# Minibinder mutations against a Mesorhizobium TetR-like protein

The target is a TetR-like C-terminal domain-containing protein from an unclassified Mesorhizobium.

Target sequence: AGKPAIYRWWPSKAALLLEVYQRQKRVEVPDTGRLEEDLVGFLKNLFTHWRETSSGSVFRSLIAEAQSDETAAAALADYSLGRRSHTGQIIERAKARGEIPAGVDSAVVADLIASFAWRHLLTNRLDEDEAAIGKAVNYVMRGIAAPAP

Starting binder sequence: SDFNEEELRRFVTLSWRIVRERVDASAGAEDPDERVTREDAIAYMRNFLAAFDIGDETFEEILAEQ

In silico complex, binder last:
Amino acid sequence: AGKPAIYRWWPSKAALLLEVYQRQKRVEVPDTGRLEEDLVGFLKNLFTHWRETSSGSVFRSLIAEAQSDETAAAALADYSLGRRSHTGQIIERAKARGEIPAGVDSAVVADLIASFAWRHLLTNRLDEDEAAIGKAVNYVMRGIAAPAP
Amino acid sequence: SDFNEEELRRFVTLSWRIVRERVDASAGAEDPDERVTREDAIAYMRNFLAAFDIGDETFEEILAEQ
Repeated sequence: AGKPAIYRWWPSKAALLLEVYQRQKRVEVPDTGRLEEDLVGFLKNLFTHWRETSSGSVFRSLIAEAQSDETAAAALADYSLGRRSHTGQIIERAKARGEIPAGVDSAVVADLIASFAWRHLLTNRLDEDEAAIGKAVNYVMRGIAAPAP
Repeated sequence: SDFNEEELRRFVTLSWRIVRERVDASAGAEDPDERVTREDAIAYMRNFLAAFDIGDETFEEILAEQ
């Protein structure tokens, strides 16, 4: 007899961990009409969510599993691509309203934002204050802003 | 585990809810091999939790409340 279907649904603990993580995550993405404000608000909401719920511990565990389990690594990679696309939509809205140049690579900007967030999660520094978050976002904004006329 | 008591209970509760919901949905599957029993789901949960060095206490409390 084969394994029960449940092992096909979640073939690794990472698969179930990821689903738990996605079900907990209620991170509000601000839509103020200003990219800098929206990115700061997003990072603040994400750090608060990770700090104040089990989601930070769950995602940290998922990343740890991915370092030694091939199935977990694949699941994390797939999730990361979806998050990259989702965060990229914030940047795409800014392009659509003319706030930043159309040629800005939204996926790369999303990667920079995600990299900042993951480093804080992995080093347990989710208590970072708004001023520091604002500086990080400002540096990204200076790199993607339209040239002065 | 990295969970405090409140986080642990929320984690176990949500994990069990996800597993139970999928198992309940499988009850209607035409292929008997796609149906999963409550006993299989409980066994799966115990194995899942053991991977995090989480004992059975919290999960047993949640099961008893149903």

Every structure and binding effect described here is predicted by computation rather than measured.

## The connecting loop and the first helix

V36M changes a binder loop residue that rests against target Ala5, Ile6 and Trp9. Computed binding stays about level, and the starting design remains the current lead. Methionine covers the same patch, while binder Val23 and Ser26 lose touch with target Trp9, and binder Asp40 with target Pro4. The longer side chain seems tolerable but brings no advantage.

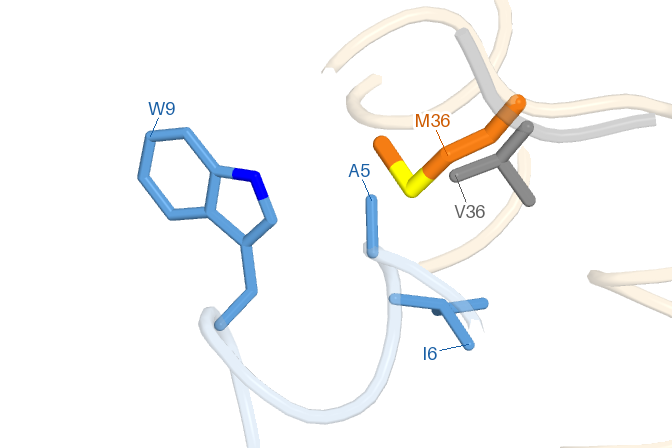
V36M beside target Ala5, Ile6 and Trp9, with the old side chain in gray, the new one in orange and target residues in blue. The close-ups each come from a single predicted structure, whose polar contacts are dashed; a bond that most other predictions lack is treated as absent in the text.

R17S shortens an arginine on the binder's first helix that only grazes target Arg23. The predicted effect is neutral, so the mutation is dropped. Serine makes no lasting contact with the target, which suggests that this position contributes little.

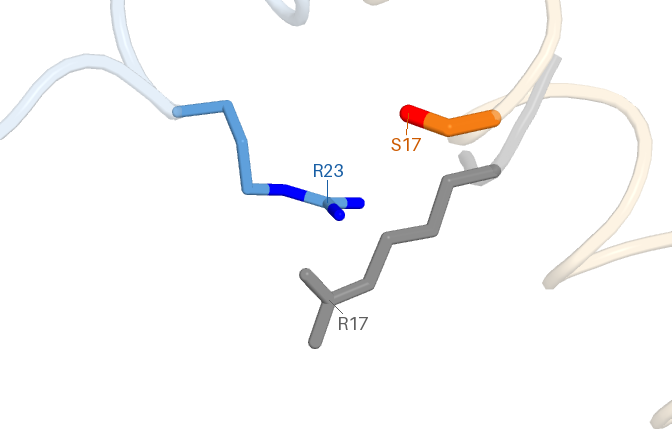
R17S near target Arg23.

I18E puts a charge on the same helix, where binder Ile18 lies against target Trp10, Glu19, Val20 and Arg23. The variant ranks lower than the current lead. Glutamate forms a salt bridge with target Arg23, but sits near the like-charged Glu19 and gives up Trp10 and Val20. Binder Phe11 and Leu14 also lose some packing. The salt bridge probably cannot repay the lost hydrophobic contact.

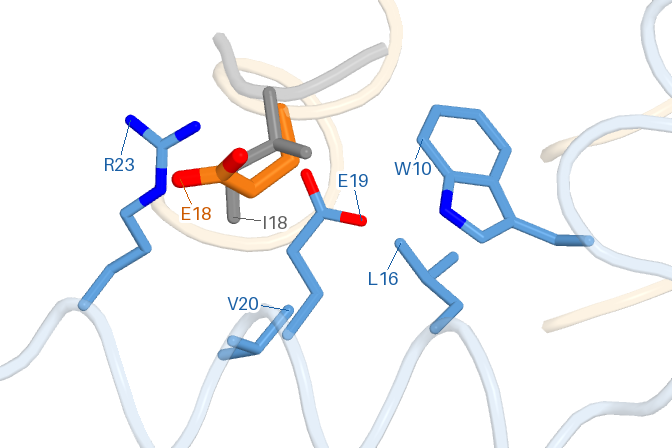
I18E among target Trp10, Leu16, Glu19, Val20 and Arg23.

E34W replaces a binder loop glutamate that forms a salt bridge with target Arg8. Predicted binding is essentially unchanged, and Glu34 stays. Tryptophan packs against Arg8 instead, perhaps trading one modest interaction for another. Elsewhere, binder Asp2 gains a backbone hydrogen bond to target Ser57, and binder Arg22 pairs with target Glu19.

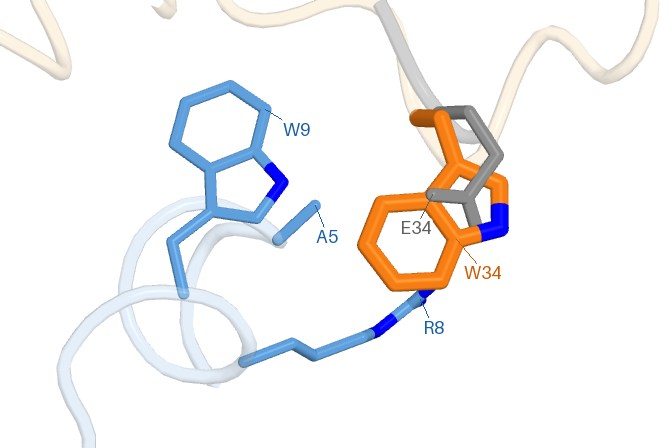
E34W beside target Ala5, Arg8 and Trp9.

## The N-terminus and the surface around target Val20

D2P alters the binder's N-terminal loop, where Asp2 just brushes target Ser57. The mutation is predicted to stabilize the complex, and this variant becomes the current lead. Proline touches target Ser57 and Ser61 only lightly, so the contacts do not explain the gain. Its ring may help by restricting a flexible backbone.

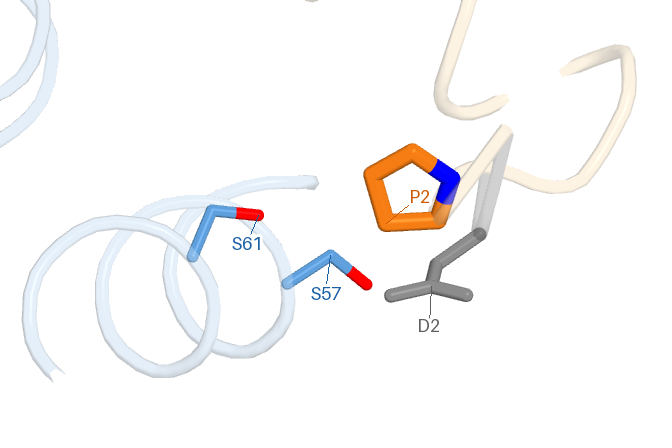
D2P near target Ser57 and Ser61.

F11Q swaps out a phenylalanine on the binder's first helix that packs against target Leu17, Val20 and Val58. Computed binding goes down sharply relative to the D2P lead. Glutamine keeps Val58 and hydrogen-bonds to target Ser57, but no longer reaches Leu17 or Val20. Binder Phe3 and Glu7 lose contacts too. This nonpolar patch likely needs a large hydrophobic partner, which may also hold the nearby binder residues in place.

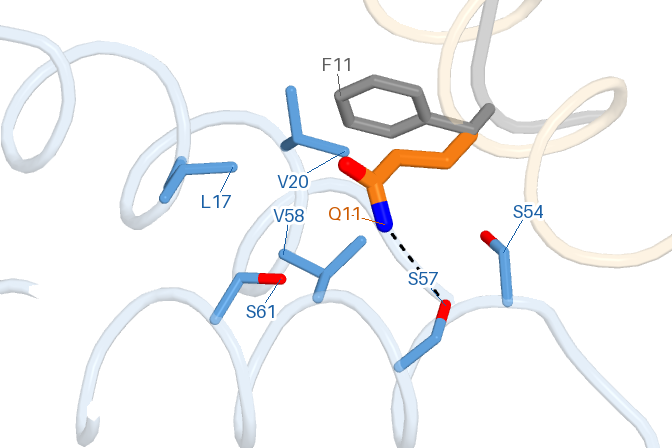
F11Q with target Leu17, Val20, Ser57 and Val58.

I18Q tries an uncharged polar side chain at binder Ile18, which contacts target Trp10, Glu19, Val20 and Arg23. The variant is a much poorer predicted binder than the current lead. Glutamine hydrogen-bonds to target Glu19 and Arg23 and packs on Leu16 and Glu19, yet leaves Trp10 and Val20. Binder Phe11 and Leu14 both lose target Val20. Since glutamate and glutamine each do harm here, lost hydrophobic packing is a likelier common cause than charge repulsion.

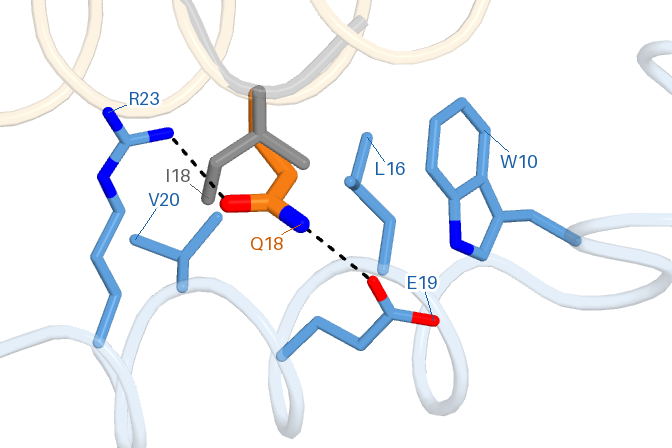
I18Q among target Trp10, Leu16, Glu19, Val20 and Arg23.

## Around target Trp9 and Trp10

Y44V shrinks a residue on the binder's second helix. Tyr44 packs against target Ile6, Tyr7 and Trp10 and hydrogen-bonds to the Trp10 backbone. The predicted effect is strongly negative, and the tyrosine is kept. Valine reaches only Ile6, and binder Asn47 loses its hydrogen bond to target Tyr7. New contacts from binder Arg22 and Asp40 do not compensate. Valine is probably too short to fill the space beside the target's aromatic rings.

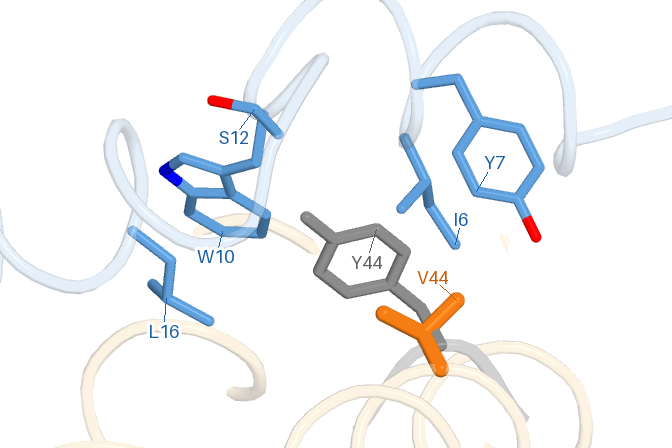
Y44V with target Ile6, Tyr7 and Trp10.

R22E reverses the charge of binder Arg22, which lies along target Trp9 and Trp10 from the first helix. This is predicted to destabilize the complex, so the current lead stands. Glutamate still touches both tryptophans, though the hydrogen bond from binder Asn47 to target Tyr7 disappears. A positive side chain may better suit the electron-rich rings and the nearby target Glu19.

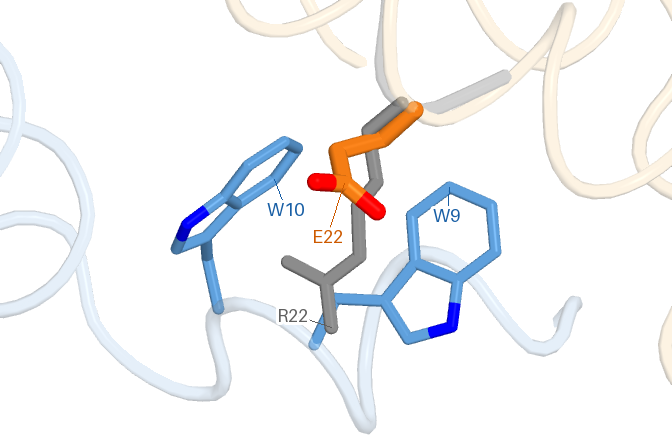
R22E against target Trp9 and Trp10.

V19Y enlarges binder Val19, a first-helix residue in contact with target Trp10 and Leu16. The variant ranks far lower than the current lead. Tyrosine retains both partners and binder Arg22 pairs with target Glu19, but binder Tyr44 stops packing on Trp10 and binder Asn47 loses its bond to target Tyr7. The bulky ring plausibly crowds a snug site and displaces the second helix's contacts.

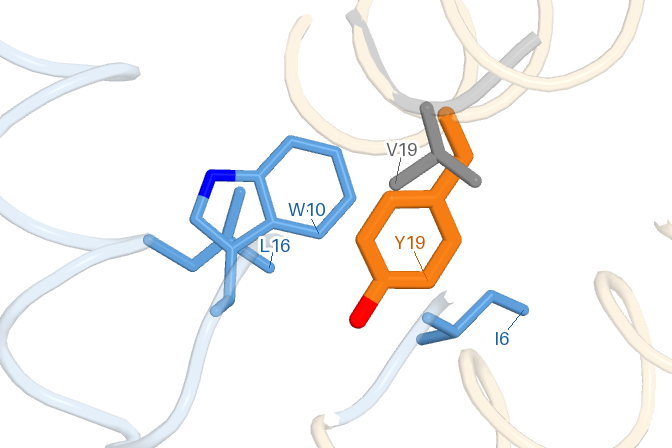
V19Y with target Ile6, Trp10 and Leu16.

## The second helix and the edge near target Ser54

F52L trims a ring on the binder's second helix that packs against target Lys13 and Leu17. Computed binding hardly moves, and Phe52 is retained. Leucine meets the same residues, so hydrophobic contact seems sufficient here, with no need for an aromatic ring.

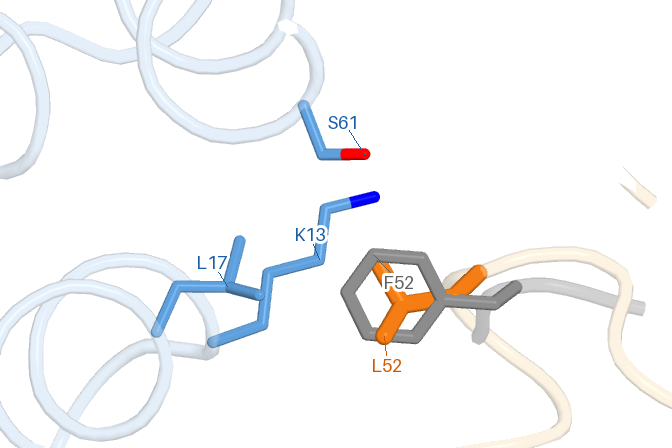
F52L near target Lys13, Leu17 and Ser61.

R10E reverses a charge early in the binder's first helix, where Arg10 hydrogen-bonds to the backbone of target Glu52. The variant is a better predicted binder and takes over as the current lead, now carrying D2P/R10E. Glutamate hydrogen-bonds to target Gln24 and the Ser54 backbone, and packs against Thr53 and Ser54. The shorter side chain, a good hydrogen-bond acceptor, appears to fit the donors along this polar edge.

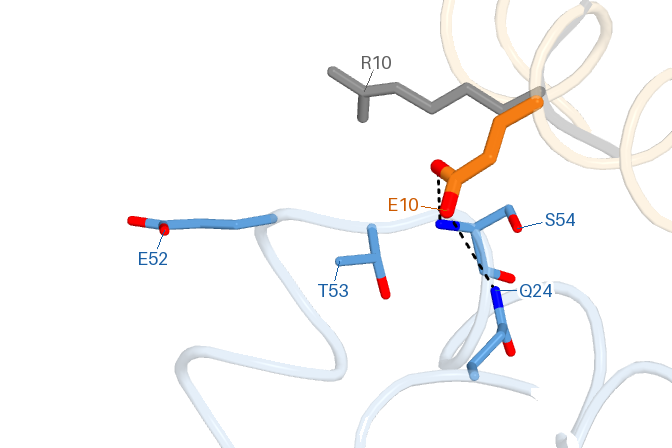
R10E with target Gln24, Glu52, Thr53 and Ser54.

Y44F removes the hydroxyl from binder Tyr44, which bonds to the backbone of target Trp10 and packs on Ile6, Tyr7 and Trp10. The variant ranks about even with the D2P/R10E lead and is not adopted. Phenylalanine loses the hydrogen bond, keeps the packing and adds target Leu16. Taken with Y44V, this suggests that the ring matters much more than the hydroxyl.

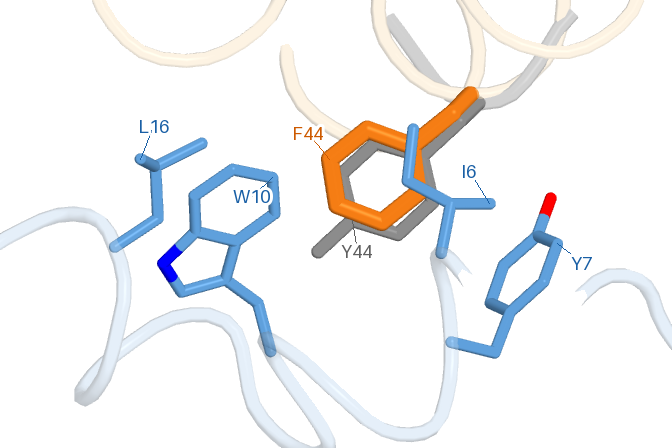
Y44F with target Ile6, Tyr7, Trp10 and Leu16.

E7Q neutralizes a glutamate on the binder's first helix that touches target Ser54 and hydrogen-bonds to Ser57. No clear change in binding is predicted, so Glu7 stays. Glutamine bonds instead to the backbone of target Arg51 and Thr53, while binder Glu10 gains a bond to target Ser54 and loses the one to Gln24. These polar arrangements look roughly interchangeable.

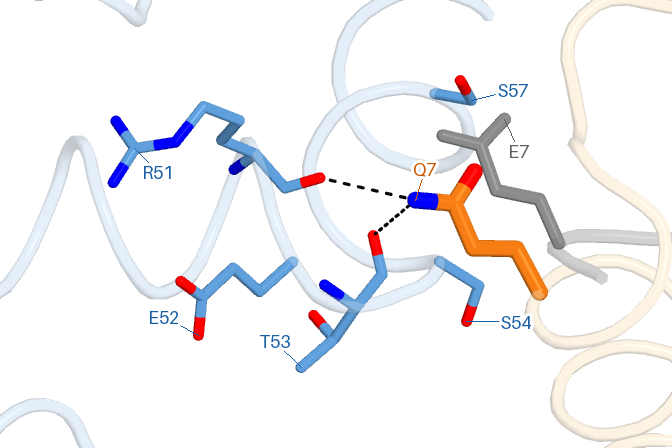
E7Q with target Arg51, Thr53, Ser54 and Ser57.

D40E lengthens binder Asp40, which rests on target Pro4 from the second helix. The predicted effect is negligible, and the current lead is unchanged. Glutamate makes the same contact, so the extra carbon apparently finds nothing new to engage.

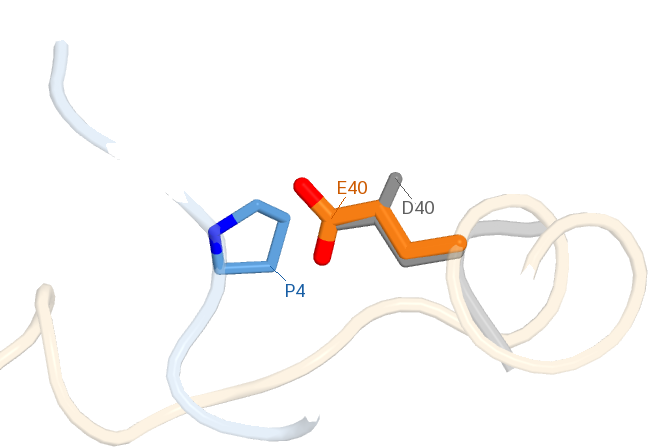
D40E beside target Pro4.

F48M exchanges a ring for a flexible chain on the binder's second helix, where Phe48 packs against target Lys13, Leu16 and Leu17. Computed binding is much the same, and the mutation is not carried forward. Methionine keeps Lys13 and Leu16 and trades Leu17 for Ser12, while binder Leu14 and Val19 each lose some packing. It seems large and nonpolar enough to stand in for the ring.

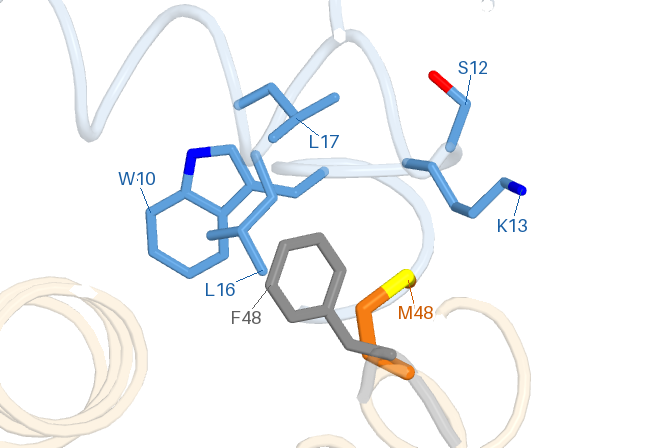
F48M with target Ser12, Lys13, Leu16 and Leu17.

## What the predictions favor at this interface

The best design overall is D2P/R10E. It ranks far higher than the starting binder, and its interface is predicted with confidence.

Final binder sequence: SPFNEEELREFVTLSWRIVRERVDASAGAEDPDERVTREDAIAYMRNFLAAFDIGDETFEEILAEQ

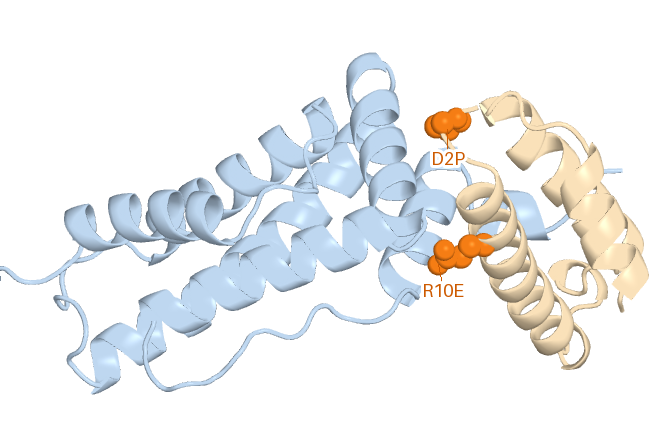
The final complex, with the target in pale blue, the binder in pale orange and the side chains changed by D2P/R10E as orange spheres.

The predictions favor a closely fitted hydrophobic center. Binder Phe11 covers target Leu17, Val20 and Val58, and binder Ile18 spans target Trp10, Leu16 and Val20. Both positions want nonpolar side chains. Around target Trp10, the models prefer a compact residue such as valine at binder position 19, an aromatic ring at 44, and arginine over glutamate at 22.

At the edge, they favor proline at binder position 2 and glutamate at 10, the latter facing target Gln24 and Ser54. Binder positions 48 and 52 accept the other hydrophobic side chains tried, and positions 7, 17, 34, 36 and 40 each tolerate a substitution without predicted gain.

The changes to avoid, according to these predictions, are added bulk at binder position 19, a small side chain at 44, a negative charge at 22, and polar residues at 11 or 18, even when they offer new hydrogen bonds or a salt bridge.